# Nanobody mutations against a beta-lactamase hydrolase-like protein

The target is a beta-lactamase hydrolase-like protein from Rhodobacterales, possibly a single domain of it.

Target sequence: MQITQLDAQTYVGPQISIANLNDLKGLNVKTVVVARPEGETADQTAISEVRDAADALGITVHQIPVVPGNIADADVRAFRAIASEATHPVFACCRSGMRATSLWALSAAEQGQSPDEILRMAKAAGFDLTPLLARLSVNAA

Starting nanobody, numbered sequentially along the chain: EVQLVESGGGLVQTGDSLRLSCAASGSIPFINEMAWFRQAPGKQRELVARVFGSGTTDYADFAKVRFTISRDTAKQTVYLQMSSLRPEDTAVYYCAVDSFFGDYWGQGTQVTVSS

Predicted starting complex, target first:
Amino acid sequence: MQITQLDAQTYVGPQISIANLNDLKGLNVKTVVVARPEGETADQTAISEVRDAADALGITVHQIPVVPGNIADADVRAFRAIASEATHPVFACCRSGMRATSLWALSAAEQGQSPDEILRMAKAAGFDLTPLLARLSVNAA
Amino acid sequence: EVQLVESGGGLVQTGDSLRLSCAASGSIPFINEMAWFRQAPGKQRELVARVFGSGTTDYADFAKVRFTISRDTAKQTVYLQMSSLRPEDTAVYYCAVDSFFGDYWGQGTQVTVSS
Repeated sequence: MQITQLDAQTYVGPQISIANLNDLKGLNVKTVVVARPEGETADQTAISEVRDAADALGITVHQIPVVPGNIADADVRAFRAIASEATHPVFACCRSGMRATSLWALSAAEQGQSPDEILRMAKAAGFDLTPLLARLSVNAA
Repeated sequence: EVQLVESGGGLVQTGDSLRLSCAASGSIPFINEMAWFRQAPGKQRELVARVFGSGTTDYADFAKVRFTISRDTAKQTVYLQMSSLRPEDTAVYYCAVDSFFGDYWGQGTQVTVSS
């Protein structure tokens, strides 16, 4: 599984598995955000299984059920609230990592980071968020 | 409306090879993942292999040695090279593409491996 660092406090990646939780503990991650609806694909690990295994490792699991192509402002606020209370790095995931990276990007813009810098950081991590540019610009006001 | 179209399935013998192809009928911008799934009779759909926008690949355990995923980014086409096929590989194989704008699924192609 590919775990990619976006910044000092945020990692993103594809759908988490039980084996991935040990990797996250090694990265000092104590918060996981599953940014997809339950049961979206048949290969998706159930959030209850993720939560049970994560609890044993001291990792808190949240769900923000972002539908592909539809990232609501409420989803961004939920992510920001979770990230702002975390004292250790956060791992956010969805099927490929795109929705998770988009949540991070929109949250970062709300916190005043430059849209161009956000797009560059996301691209360095393998995600082309150009479709978000207009929305990032509004949020960065 | 963009559709994914699988091809290359069919009836083969144990030990044979097959190459599956999946092409989009139109442009899908901002593709993040192309993948193959399969569904055998009476079983749930399961991941076979995926390739991310970075070029990084991920395989199910049963596929790691015998199957190879590849893509042609310019043609928006993903391939699955299957070698040393076994009767348990019999399934409908589905192509999937994840993009910024949504998920796309093909209708599937049947692969049948006789003993």

All structures and binding effects described here are computed, and none has been measured.

## 1. What does R50W do in CDR2?

The modelled interaction gets weaker. Binder R50 only grazes target P14 and R95, yet with tryptophan there the complex cannot be placed reliably. Such light contacts do not explain the loss, and arginine stays.

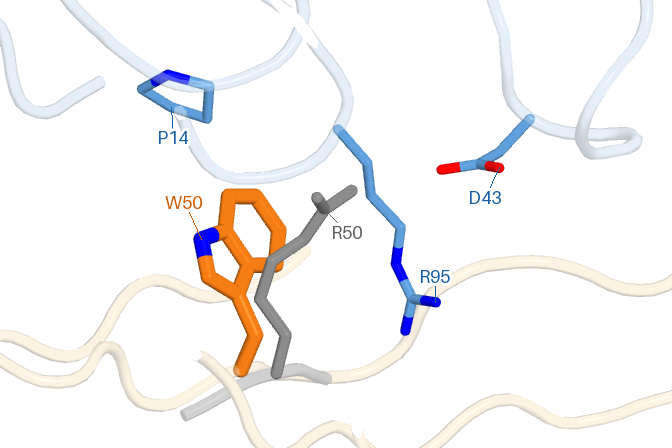
R50W near target P14, D43 and R95, with the old side chain in gray, the new one in orange and target residues in blue. The close-ups each come from a single predicted structure, whose polar contacts are dashed; only those that persist from model to model count as bonds in the text.

## 2. How does F100H fare in CDR3?

Predicted binding is greatly reduced, so the mutation is dropped. Binder F100 rests against target M98, P131 and L132, a nonpolar patch on the helices. The histidine variant has no dependable pose, and its smaller, more polar ring probably suits this surface less well.

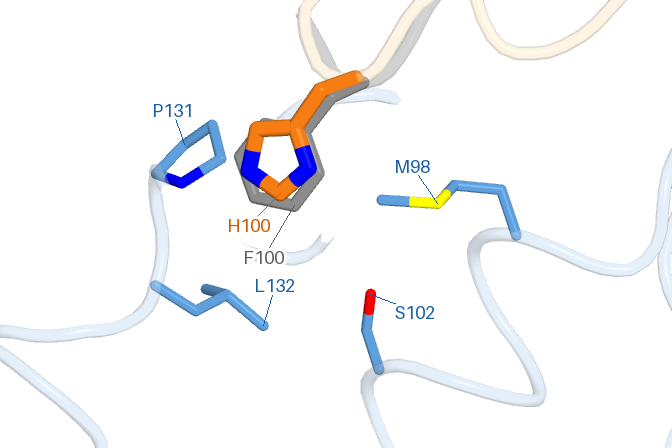
F100H with target M98, S102, P131 and L132.

## 3. What happens with F30L in CDR1?

The nanobody is less likely to bind, by the model. Its F30 ring lies across target D128, T130 and P131, while the leucine variant's position is uncertain. Leucine is also hydrophobic, so the flat aromatic face may be what matters. F30 is retained.

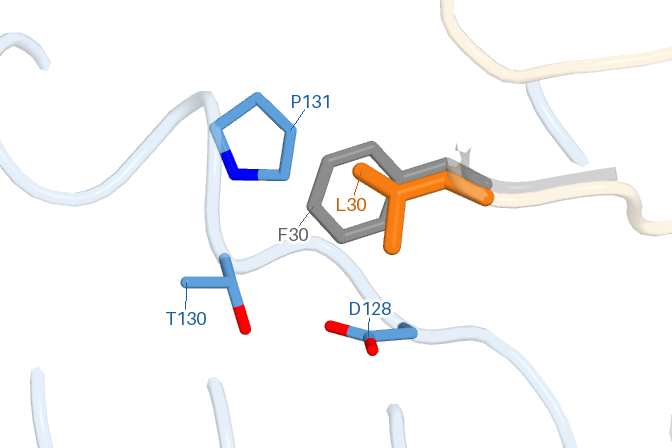
F30L beside target D128, T130 and P131.

## 4. What is the effect of A96S in CDR3?

It is predicted to be helpful and enters the parent sequence. Alanine only brushes target R95, whereas serine hydrogen-bonds to it with little added bulk. That bond plausibly accounts for the gain, even though binder D98 loses its salt bridge to the same arginine.

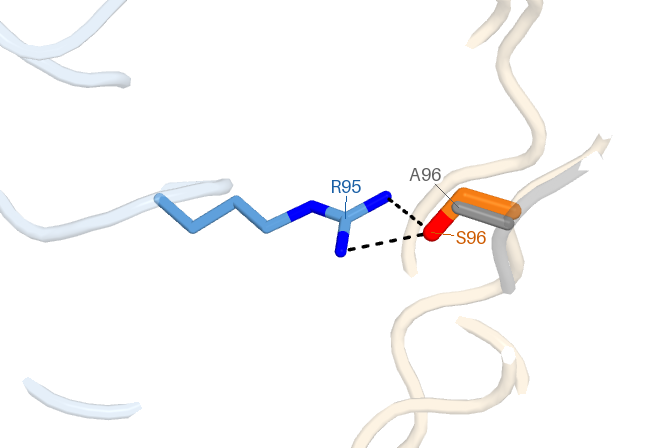
A96S next to target R95.

## 5. How do N32D/D98E/F100H behave together?

Predicted binding is improved, and all three are carried forward. In CDR1, D32 touches target M98 as the asparagine did. In CDR3, the longer E98 keeps its contact with target R95 and hydrogen bond to target S96, while reaching P68 and forming a salt bridge with R99.

Binder H100 gives up target I71 and L132, keeps a backbone hydrogen bond with G69 and adds one to the backbone of D128. Framework F37 also meets target T41 and A42. No single mutation can take the credit.

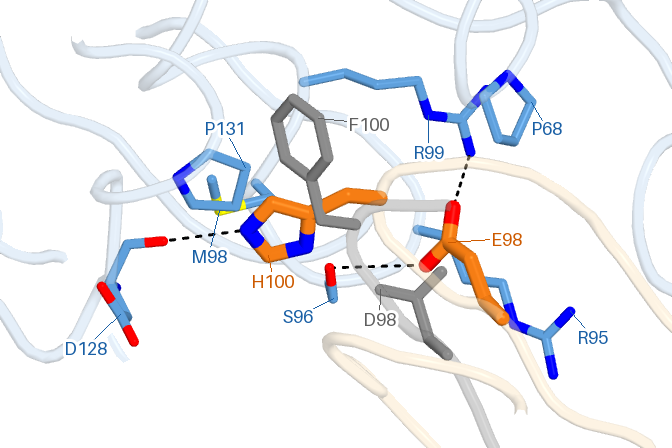
F100H and D98E among target P68, R95, S96, M98, R99, D128 and P131.

## 6. What comes of S99A in CDR3?

The model predicts it to be harmful, and serine stays. Either side chain makes only glancing contact with target P68, so the contacts leave this result unexplained.

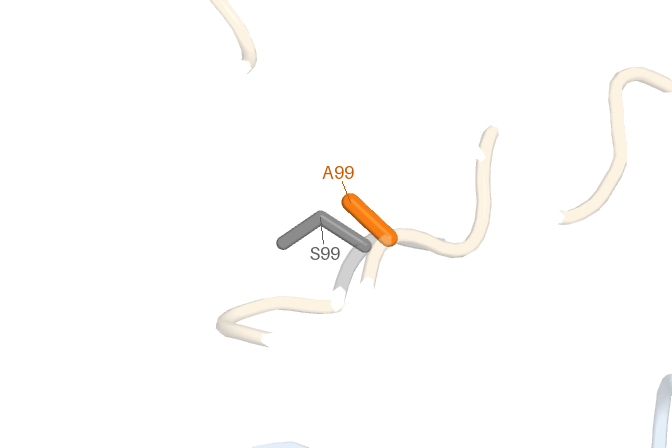
S99A, with no target residue close enough to be drawn.

## 7. What do F52L/S96K/S99A do as a set?

The modelled interaction gets much weaker, with no trustworthy pose, and the set is discarded. In the parent sequence, CDR2 residue F52 leans on target P14 and S96, and the binder's own S96 bonds to target R95. Lysine might repel that arginine and leucine might cover less surface. Neither is tested alone, and S99A is already a predicted liability.

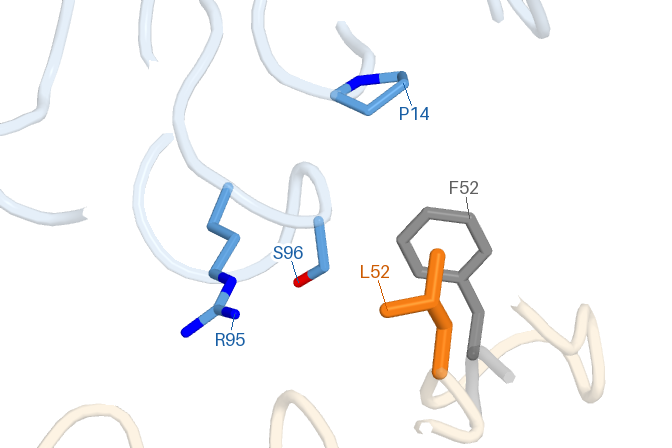
F52L with target P14, R95 and S96.

## 8. How does D32F fare in CDR1?

Predicted binding is reduced, so aspartate remains. The new ring keeps target M98 and adds F127, but binder H100 loses its hydrogen bonds to the backbones of target G69 and D128. Those losses may outweigh the extra nonpolar contact.

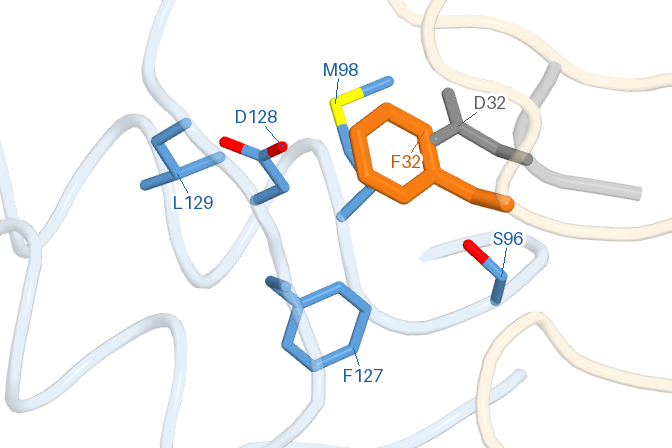
D32F near target S96, M98, F127, D128 and L129.

## 9. What follows from S96Y in CDR3?

By the model, this variant is far less likely to bind, and its placement is unresolved. Tyrosine carries a hydroxyl like the serine that bonds to target R95, but at the end of a bulky ring. The site probably lacks room for it, and serine is kept.

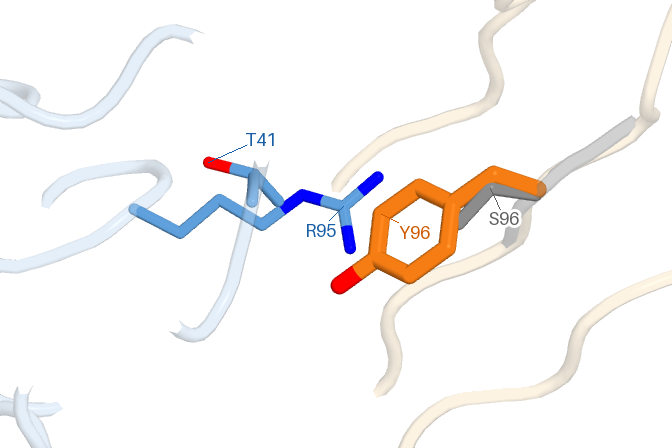
S96Y laid onto the earlier design's pose, with target T41 and R95.

## 10. What is the result of S96I/E98Q/S99W in CDR3?

The combination is predicted to be very harmful and is set aside. Isoleucine removes the hydroxyl that bonds to target R95, glutamine removes the charge paired with target R99, and tryptophan adds bulk near target P68. No convincing pose emerges, and the blame cannot be divided among them.

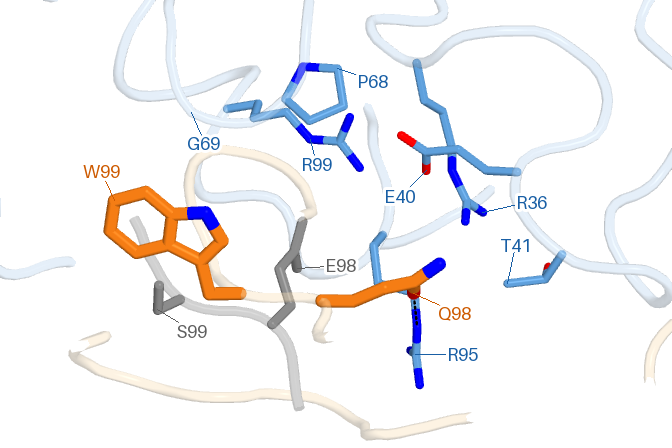
E98Q and S99W amid target R36, E40, T41, P68, G69, R95 and R99.

## 11. What does H100F do in CDR3?

The modelled interaction gets stronger, and phenylalanine returns to the parent sequence. The hydrogen bonds to target G69 and D128 disappear, but the ring keeps M98 and P131 and gains I71, L129 and L132. Binder F30 also picks up target T130.

Covering this hydrophobic patch appears to be worth more than those bonds. That agrees with step 2 and suggests the gain in step 5 comes from N32D, D98E or both.

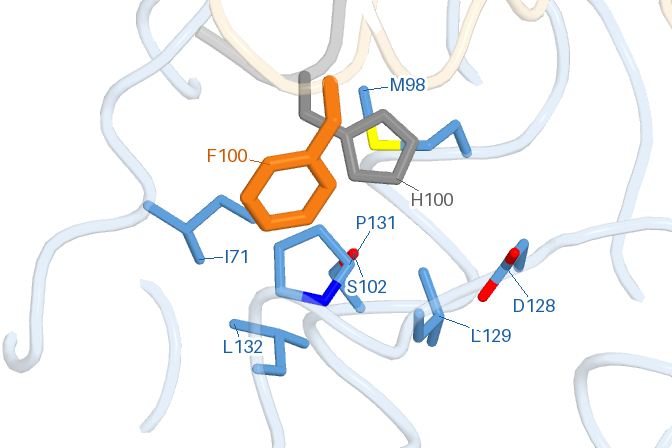
H100F with target I71, M98, S102, D128, L129, P131 and L132.

## 12. What happens with D32I in CDR1?

Predicted binding is sharply reduced, and the mutation is not kept. Isoleucine touches target M98, as aspartate does, without reaching further. Elsewhere the contacts shift: binder E98 gains a salt bridge with target R95, while binder F30, F37 and L47 lose target T130, T41 and D43, respectively. The branched side chain may unsettle the fit, although the contacts do not clearly explain so large a drop.

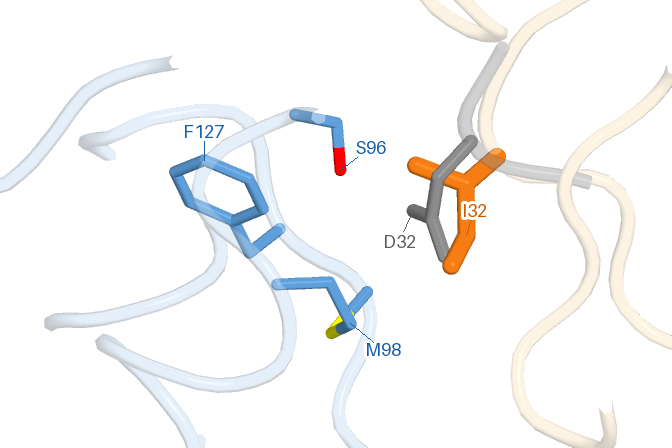
D32I beside target S96, M98 and F127.

## 13. What is the effect of D32R in CDR1?

The model makes binding much less likely, so D32 stays. Arginine spans target S96, M98 and F127, but binder F100 loses target I71 and L129. A positive charge may also be unwelcome on a face bearing target R95 and R99.

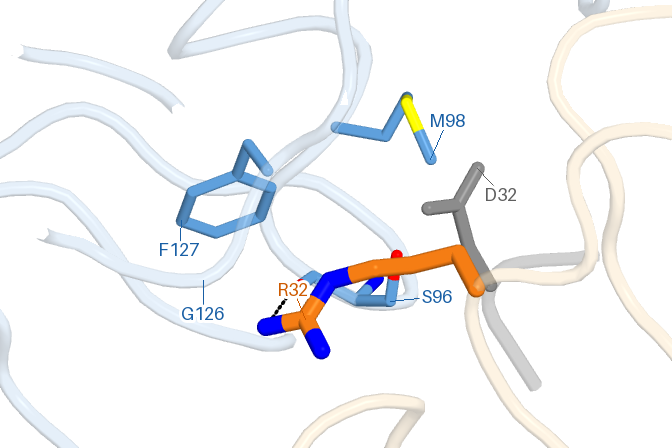
D32R with target S96, M98, G126 and F127.

## 14. How do F30Y/D32R/F100W behave together?

The modelled interaction becomes far weaker, and the parent sequence is unchanged. Both phenylalanines that flank target P131 are replaced by larger, more polar rings, and the complex no longer has a credible pose. Since D32R alone causes a large predicted loss, this step says little about either aromatic swap.

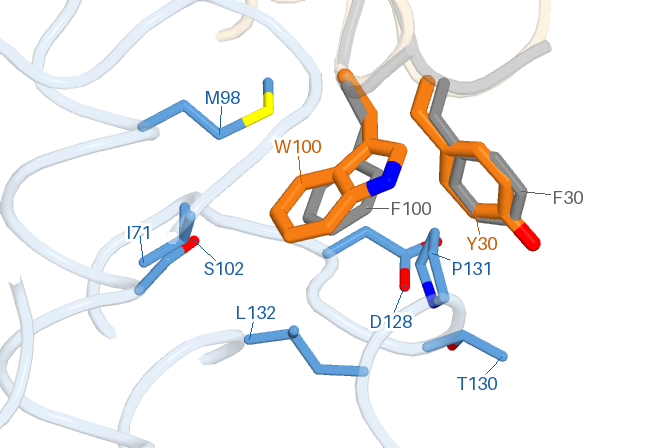
F100W and F30Y around target I71, M98, S102, D128, T130, P131 and L132.

## 15. What does D32F do with F100 in place?

Predicted binding is improved, and the mutation is adopted. As in step 8, the CDR1 ring sits against target M98 and F127, but this time no other contacts are lost.

The parent sequences in the two steps differ only at binder position 100. F32 seems to disturb histidine's hydrogen bonds, whereas phenylalanine there keeps its nonpolar contacts. A mutation's value can depend on its neighbours.

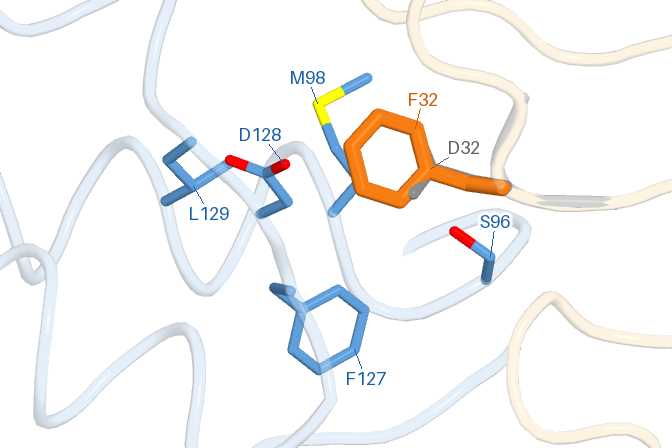
D32F alongside target S96, M98, F127, D128 and L129.

## 16. How does F100I fare in CDR3?

It is predicted to be harmful, so F100 remains. Isoleucine still meets target M98, L129 and P131 but loses I71 and L132, and binder F37 loses target A42. The shorter side chain is hydrophobic but apparently cannot span the patch.

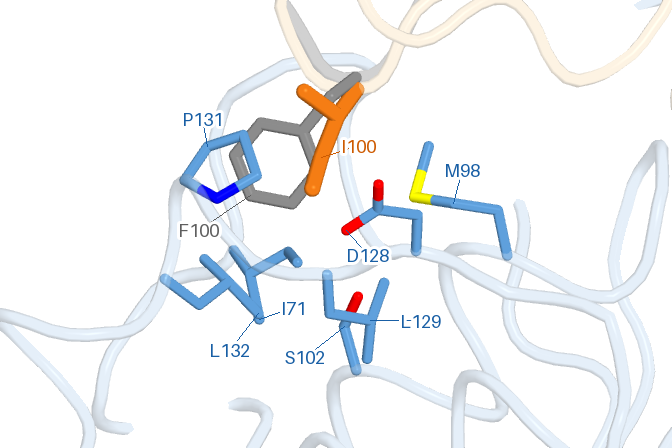
F100I with target I71, M98, S102, D128, L129, P131 and L132.

## What does this target want from a binder?

The best design comes from step 15 and carries N32F/A96S/D98E. Its predicted binding is greatly improved over the start, and its interface is modelled with confidence.

Final sequence: EVQLVESGGGLVQTGDSLRLSCAASGSIPFIFEMAWFRQAPGKQRELVARVFGSGTTDYADFAKVRFTISRDTAKQTVYLQMSSLRPEDTAVYYCSVESFFGDYWGQGTQVTVSS

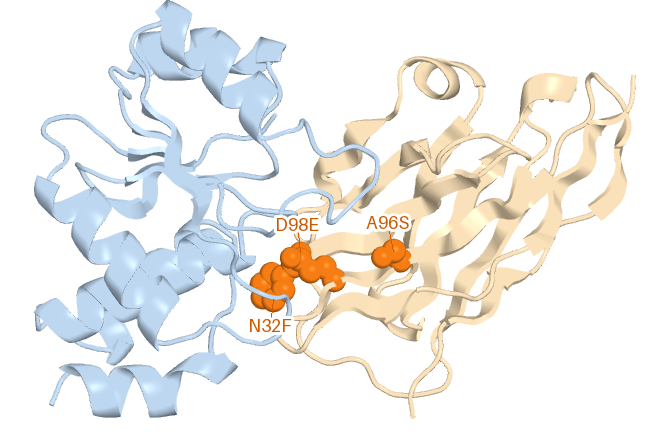
The whole final complex, with the target in pale blue, the binder in pale orange and side chains that differ from the start as orange spheres.

The predictions favor aromatic rings on the target's nonpolar surface. Binder F100 spans target I71, M98, L129, P131 and L132, and binder F30 covers target D128, T130 and P131. Binder F32 adds target M98 and F127, with a predicted benefit alongside F100 but not H100. Binder F52 on target P14 and F101 on target P131 also make contact, though neither is tested alone.

Around target R95, the model favors small polar and acidic side chains. Binder S96 hydrogen-bonds to it, and binder E33 and D103 form salt bridges with it. Binder E98 lies against it while bonding to target S96, although glutamate's own benefit is never isolated. Binder R50 pairs with target D43 despite its nearness to R95, and framework F37, R45 and L47 cover the target's T41–D43 loop.

The predictions argue against leucine at binder position 30, isoleucine or arginine at 32, tryptophan at 50, a bulky residue such as tyrosine at 96, alanine at 99, and histidine or isoleucine at 100.